# Nanobody mutations at a strand surface of LSm5

The target is the eukaryotic U6 snRNA-associated Sm-like protein LSm5, a subunit of the ring-shaped LSm complexes that bind RNA.

Target sequence: MATSTTDTNPSQLLPLELVDKCIGSRIHIVMKSDKEIVGTLLGFDDFVNMVLEDVVEFELTAEGRRVTKLDQILLNGNNITMLIPGSEGPEV

Starting nanobody (VHH): QLQLVESGGGLVQAGGSLRLSCTASGSSALMGWFRQGPGKEREFVAVIFVEYGRPYYVDSVKGRFTISRDNAKNTLYLQMNSLKSEDTAVYYCAAVASPYESYWYWGKGTRVTVSS

Computed backbone of the complex, before any changes:
Amino acid sequence: MATSTTDTNPSQLLPLELVDKCIGSRIHIVMKSDKEIVGTLLGFDDFVNMVLEDVVEFELTAEGRRVTKLDQILLNGNNITMLIPGSEGPEV
Amino acid sequence: QLQLVESGGGLVQAGGSLRLSCTASGSSALMGWFRQGPGKEREFVAVIFVEYGRPYYVDSVKGRFTISRDNAKNTLYLQMNSLKSEDTAVYYCAAVASPYESYWYWGKGTRVTVSS
């Protein structure tokens, strides 16, 4: 018996077809925190947990925007607010 | 501490096949293969999400390499077919223990040499 499923995070829309088109490309990710991530998307799962490489992390602090480079990361999909394909991220 | 032990590397002729294995000492959320060729930077080869199973590959190996897991043995495989000289590299197994950790665990690598 099929019933409507509950949406656990209705303020966020993450279309899997768009994410799939970004495999191998730079993608800009806005997090629920004050962080933004730019990296090359290596893969993702059905919950939009994402593995990225060549990552640049932008964090808003009281003293301005901090930039950190990371070789690769696994992002938890629950922390993502928005995806921007092909973006270079915010101006540093 | 998650430990990763690779095996299966060796010398193989172009067009040949080789299967790499990586045994993990515990659970992981993500596993994958990276490689570093002579004089090159380490590059992504393939990853697989452990619980959900979907694999992803770098374009240069699509159709030739297959990543897979035996969940009961905590063992990751890379089946490499139609090998080319540019596939010559040290192959590293990599893993993330949980989606709440940012730390990547790495094996010591296994050498693959493809002769022409």

The site lies mostly on the target's strands, where Leu42, Phe44, Val51, Ile73 and Leu74 offer hydrophobic surface among polar residues such as Asp45, Asn49 and Gln72. Loops contribute Ile23, Asp46, Phe47 and Asn76. Numbering is sequential along each chain and follows no antibody scheme.

All structures and binding effects here are computed predictions, with no experimental measurements behind them. Each mutant is built on and compared with the parent, the best design up to that point.

## 1. R54I + Y56M

Binder Arg54 forms a salt bridge with target Asp20. Binder Tyr56 lies against target Ile23, Leu42, Gly43 and Phe44, hydrogen bonding to that phenylalanine's backbone. The mutant ranks far lower and has no reliable pose. Losing both the charge pair and the aromatic ring could explain this, though their effects cannot be separated.

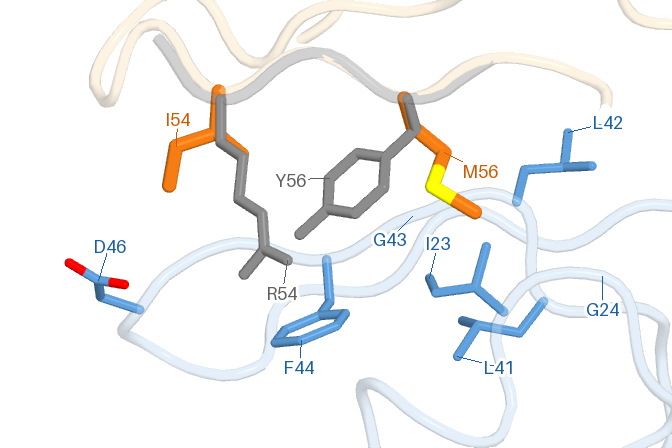
R54I + Y56M overlaid on the parent's pose near target Ile23, Leu42, Phe44 and Asp46, with old side chains gray, new ones orange and target residues blue. Only one of the repeated predictions is pictured each time, with dashes for its possible hydrogen bonds; the text goes by what most predictions agree on, which may be fewer bonds.

## 2. L30I + R54E

Binder Leu30 rests on target Val51 and Leu74, while binder Arg54 pairs with target Asp20. The modelled interface deteriorates sharply, leaving the nanobody's placement uncertain. Glutamate may be repelled by the aspartate, and isoleucine's different branching may also disturb packing.

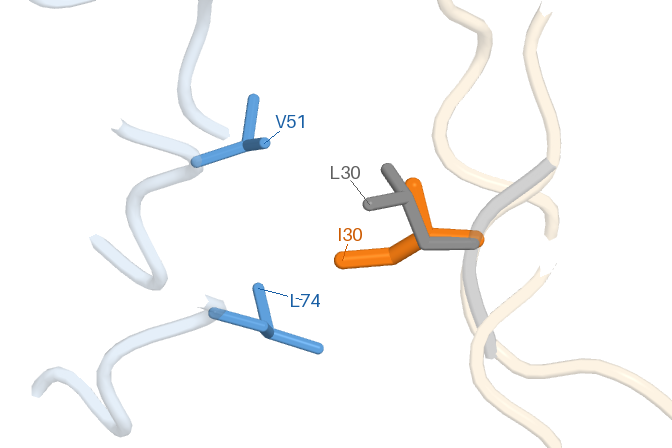
L30I on the parent's pose, beside target Val51 and Leu74.

## 3. Y100T

Binder Tyr100 only grazes target Asn76. With threonine there, the design ranks far lower and cannot be placed with confidence. So slight a contact does not explain the loss; perhaps the ring supports the nanobody's own loop.

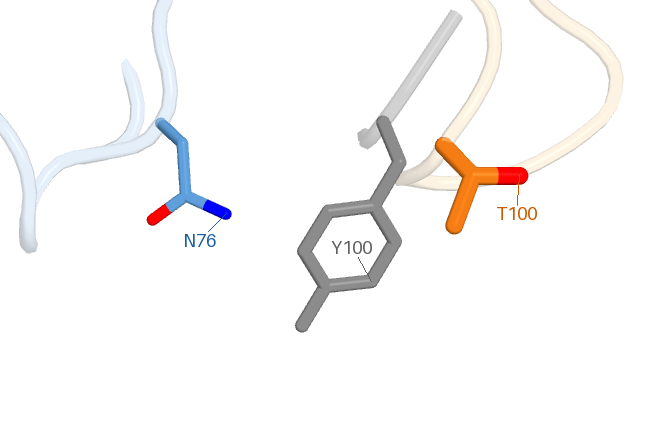
Y100T superimposed on the parent, near target Asn76.

## 4. R54Q + P99L

Binder Arg54 holds the salt bridge to target Asp20, and binder Pro99 just reaches target Leu74 and Asn76. The modelled interface improves, and this mutant becomes the parent.

Gln54 gives up the salt bridge and only brushes target Phe44. Leu99 settles against target Asn49 and Leu74 and makes a backbone hydrogen bond to Asn76. The new contacts point to position 99, although the two mutations arrive together.

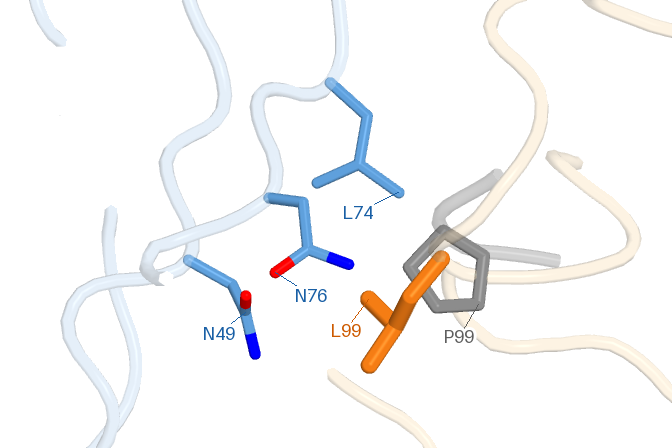
P99L with target Asn49, Leu74 and Asn76.

## 5. Y52R + Q54R

Binder Tyr52 leans on target Phe47, and binder Gln54 is marginally in contact with target Phe44. The ranking is essentially unchanged, so the parent stays. Arg52 forms a salt bridge with target Asp46, which may offset the lost aromatic packing. Arg54 merely skims target Phe44 and does not recover its earlier salt bridge.

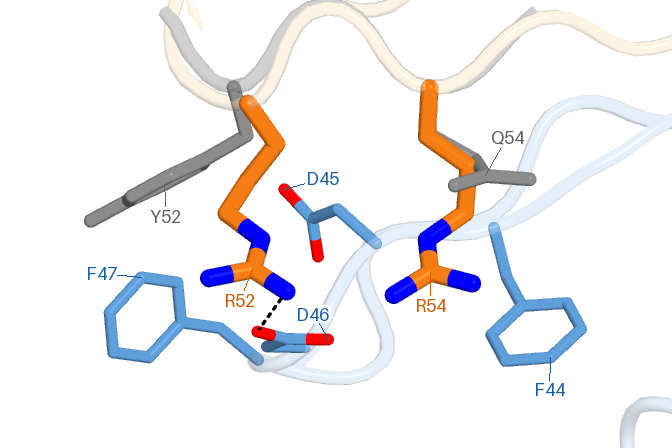
Y52R + Q54R beside target Phe44, Asp45, Asp46 and Phe47.

## 6. L99T + W104L

Binder Leu99 contacts target Asn49, Leu74 and Asn76. Binder Trp104 covers target Val51, Gln72 and Ile73 and hydrogen bonds to the Gln72 backbone. This pair ranks far lower, with no dependable pose. Leucine has neither the indole's breadth nor its hydrogen bond donor, and the more polar threonine could add to the cost.

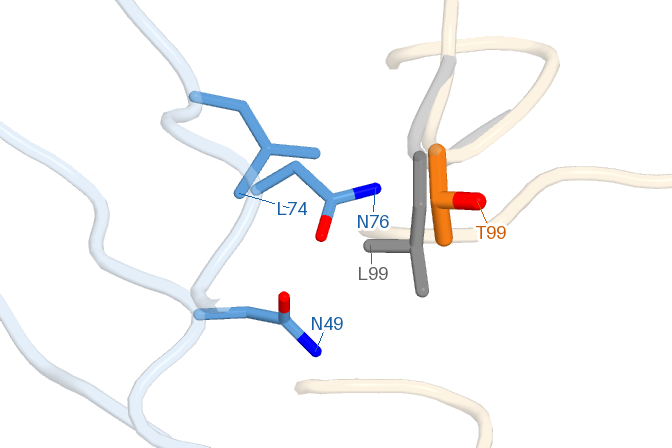
L99T on the parent's pose, with target Asn49, Leu74 and Asn76.

## 7. V96K + L99P

Binder Val96 and Leu99 both sit against target Leu74, and Leu99 also engages target Asn49 and Asn76. The modelled interface deteriorates severely, and no convincing arrangement emerges. A charge beside a hydrophobic side chain is probably costly, and proline may remove the backbone hydrogen bond.

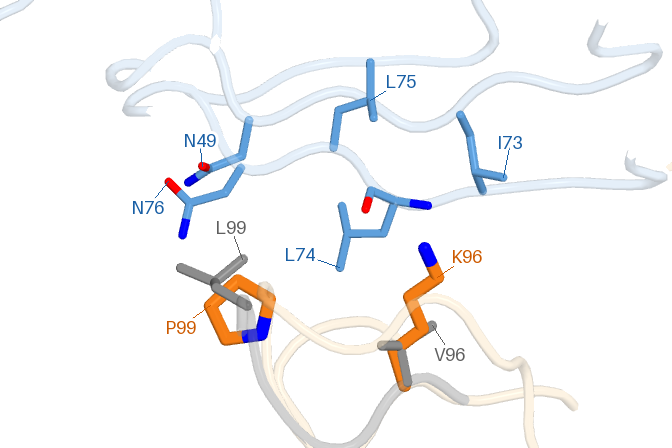
V96K + L99P overlaid on the parent, near target Asn49, Leu74 and Asn76.

## 8. L30R + Y52I

In the parent, binder Leu30 meets target Val51 and Leu74, and binder Tyr52 meets target Phe47. The mutant ranks far lower, its pose unresolved. Arginine seems poorly suited to a nonpolar patch, but a contribution from Y52I cannot be excluded.

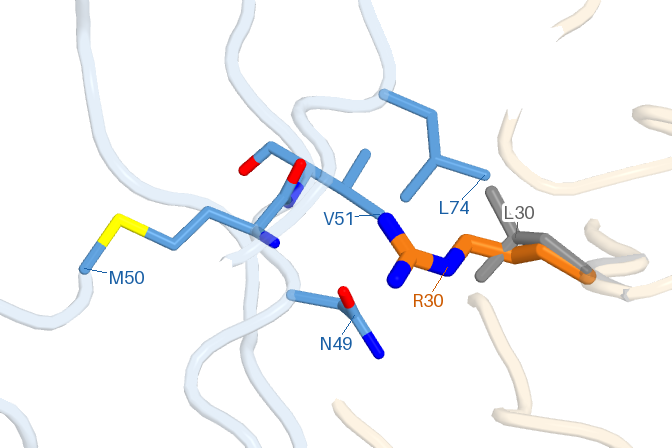
L30R on the parent's pose, among target Asn49, Met50, Val51 and Leu74.

## 9. L30I + L99P

Binder Leu30 and Leu99 share target Leu74; the first also touches target Val51, the second Asn49 and Asn76. Replacing both puts the design far lower in the ranking, without a trustworthy pose. Each mutation has appeared only in pairs so far, so either altered packing or a constrained backbone could be responsible.

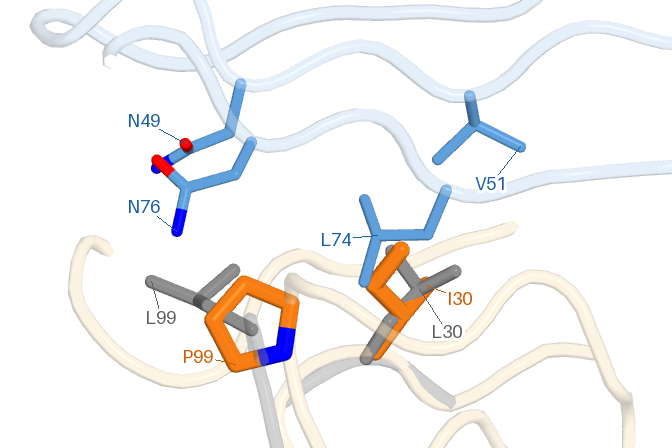
L30I + L99P superimposed on the parent, with target Asn49, Val51, Leu74 and Asn76.

## 10. Y52F + S98N

Binder Tyr52 lies against target Phe47, while binder Ser98 scarcely reaches target Leu74. The modelled interface deteriorates greatly, and placement is uncertain. The contacts do not explain this, since phenylalanine keeps the ring and the serine touches so little.

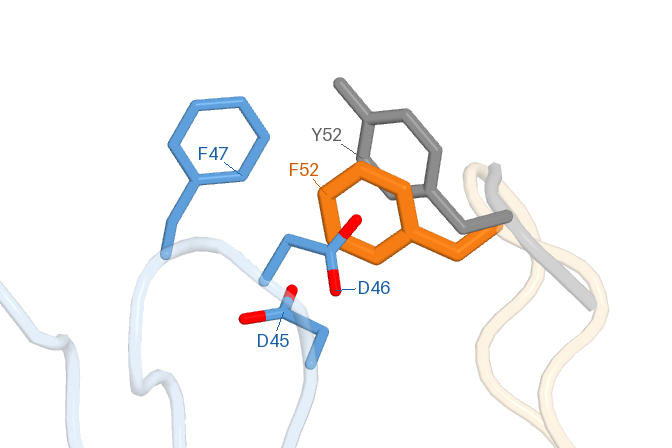
Y52F on the parent's pose, near target Asp45, Asp46 and Phe47.

## 11. L99V

Binder Leu99 rests on target Asn49 and Leu74, with a backbone hydrogen bond to Asn76. Valine ranks higher and is carried forward.

Val99 keeps that bond and now fits against target Asn49 and Asn76. The shorter, β-branched side chain may seat the loop more comfortably there. Binder Trp104 loses its hydrogen bond to the backbone of target Gln72, which suggests that this bond is dispensable.

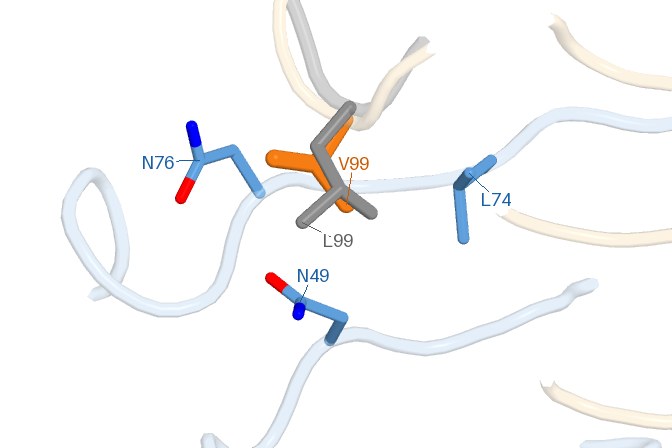
L99V beside target Asn49, Leu74 and Asn76.

## 12. V99P

Binder Val99 contacts target Asn49 and Asn76 and makes the backbone hydrogen bond to the latter. This single mutant ranks far lower.

Pro99 has only glancing contact with target Leu74 and Asn76, and the bond is gone. Binder Trp104 regains its bond to target Gln72 but loses its packing against Ile73. Proline lacks a backbone NH and restricts loop geometry, a likely reason why valine serves better.

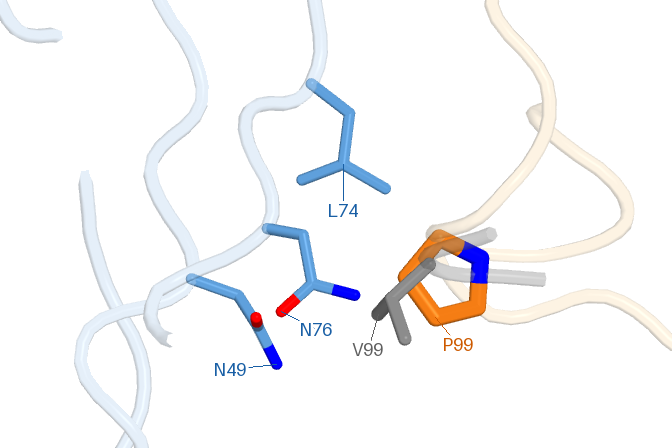
V99P with target Asn49, Leu74 and Asn76.

## 13. V96K

Binder Val96 makes a hydrophobic contact with target Leu74. With lysine as the only change, the modelled interface deteriorates drastically and yields no reliable pose. The position probably cannot accommodate a long, charged side chain, which could also account for mutant 7.

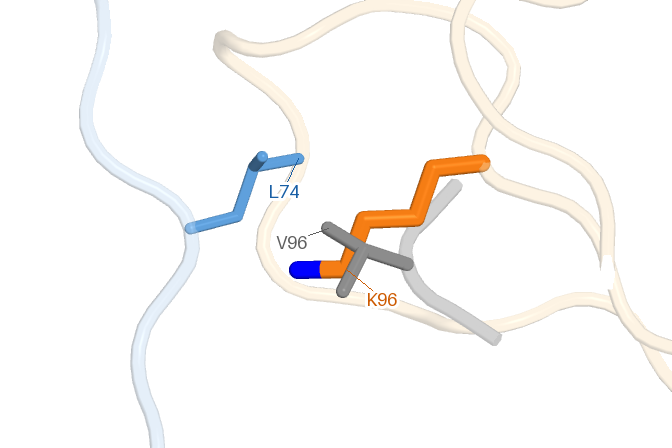
V96K next to target Leu74.

## 14. Y56V

Binder Tyr56 spans target Ile23, Leu42, Gly43 and Phe44 and hydrogen bonds to the backbone of the last. The valine mutant ranks far lower and has no well-defined placement. Valine, like the methionine in mutant 1, lacks both ring and hydroxyl, so one or both of these features probably matter.

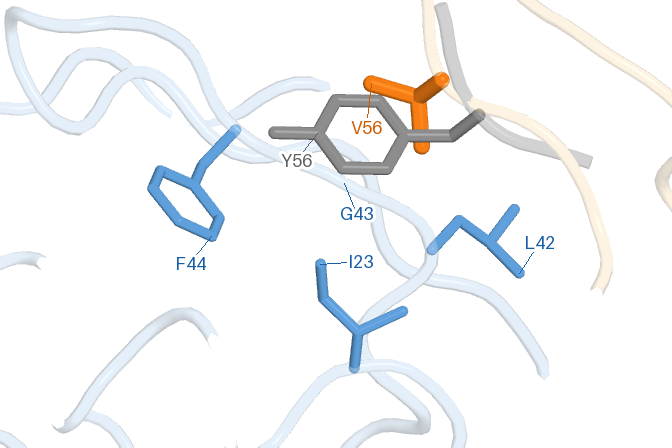
Y56V with target Ile23, Leu42, Gly43 and Phe44.

## 15. Y52G + V99L

Binder Tyr52 touches target Phe47, and binder Val99 touches target Asn49 and Asn76. The mutant ranks lower and is set aside.

Gly52 makes no lasting contact. Leu99 keeps the contact with target Asn49 and the backbone bond to Asn76, while binder Leu30 picks up target Leu74. The decline fits valine's earlier advantage over leucine, though glycine's share is not isolated.

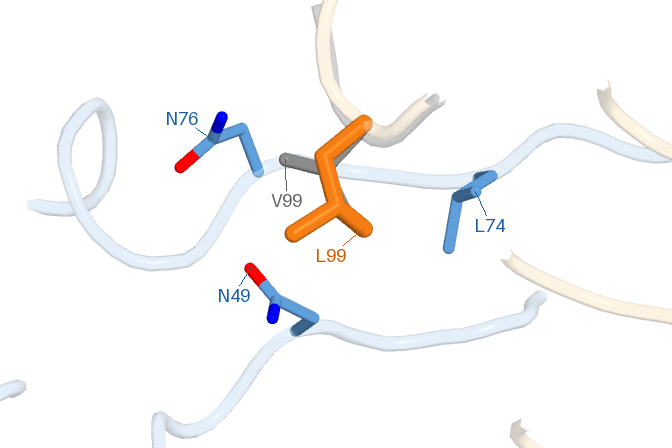
V99L near target Asn49, Leu74 and Asn76.

## 16. Y52G + P55T

Binder Tyr52 rests on target Phe47, whereas binder Pro55 has no persistent contact with LSm5. The modelled interface improves, and both mutations pass into the new parent.

Neither Gly52 nor Thr55 holds a steady contact, but binder Gln54, between them, gains a hydrogen bond to target Asp46. Removing a bulky ring and a rigid proline may let the loop reposition that glutamine. Neither mutation can take the credit alone.

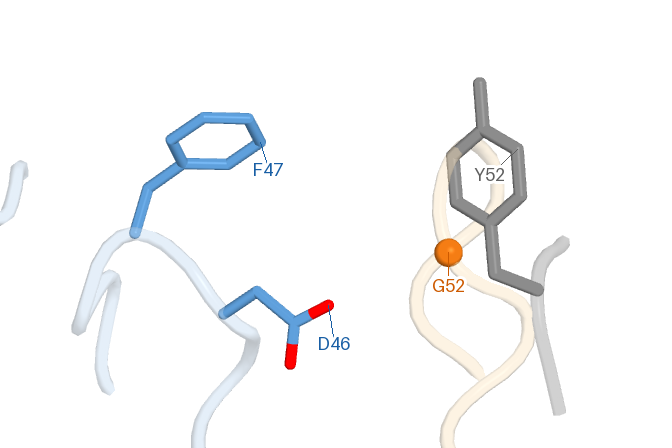
Y52G beside target Asp46 and Phe47.

## 17. S98N

Binder Ser98 lightly brushes target Leu74. The ranking holds about level, and the parent is retained. Asn98 makes the same faint contact, consistent with a peripheral position. This hints that S98N alone does not explain mutant 10, although the parent there is different.

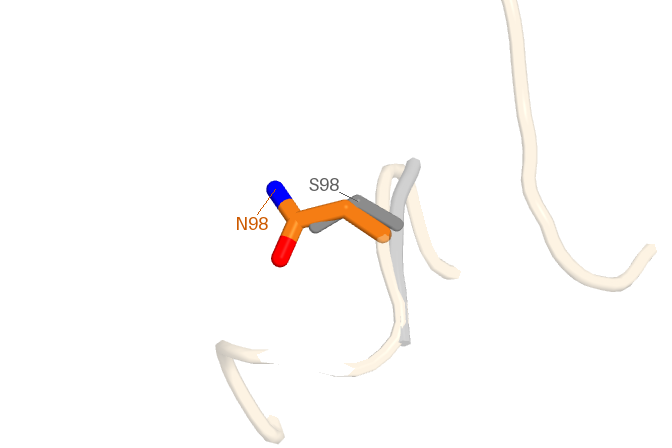
S98N, with no target residue close enough to be drawn.

## 18. W104V

Binder Trp104 lies across target Val51, Gln72 and Ile73. The mutant ranks far lower, with no credible pose. The parent already lacks this tryptophan's hydrogen bond, so the likely loss is its broad packing surface, which the leucine in mutant 6 would also reduce.

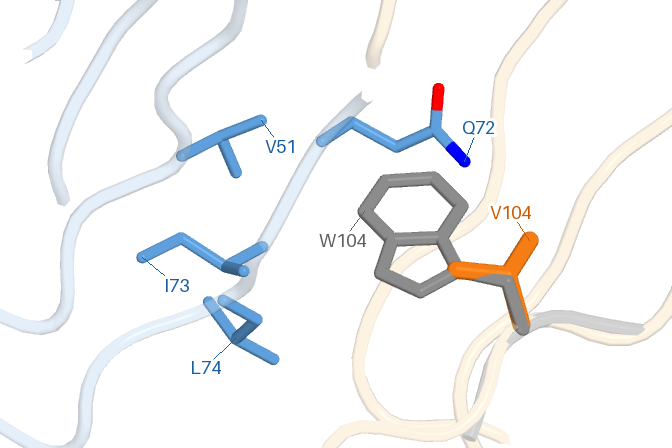
W104V on the parent's pose, with target Val51, Gln72, Ile73 and Leu74.

## What LSm5 wants from a binder

The best design is mutant 16, which ranks far higher than the start and differs from it by Y52G + R54Q + P55T + P99V.

Final sequence: QLQLVESGGGLVQAGGSLRLSCTASGSSALMGWFRQGPGKEREFVAVIFVEGGQTYYVDSVKGRFTISRDNAKNTLYLQMNSLKSEDTAVYYCAAVASVYESYWYWGKGTRVTVSS

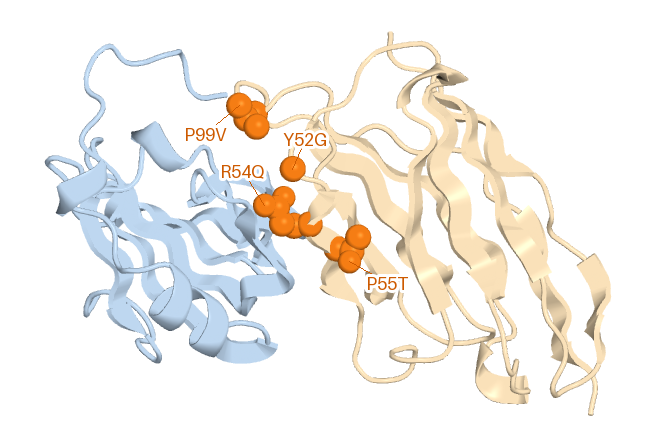
The whole final complex, with the target pale blue, the binder pale orange and side chains that differ from the start as orange spheres.

The predictions favor aromatic and aliphatic side chains over the target's strands. Binder Tyr56 covers target Ile23 and Leu42 through Phe44, binder Trp104 covers target Val51, Gln72 and Ile73, and binder Val96 meets target Leu74. Single mutations at all three are very costly. Binder Leu30 sits on target Val51 and is replaced only in pairs, all of which rank far lower. Binder Phe44, Phe49 and Trp106 add further packing but are untested.

At the polar parts of the site, the predictions favor valine at binder position 99, with a backbone hydrogen bond to target Asn76, and a loop carrying Gly52 and Thr55 in which Gln54 reaches target Asp46. The salt bridge to target Asp20 appears unnecessary in this setting.

For predicted binding, the changes to avoid are charges against target Val51 and Leu74, proline at binder position 99, and small replacements for binder Tyr56, Trp104 or Tyr100, even though the last hardly touches the target.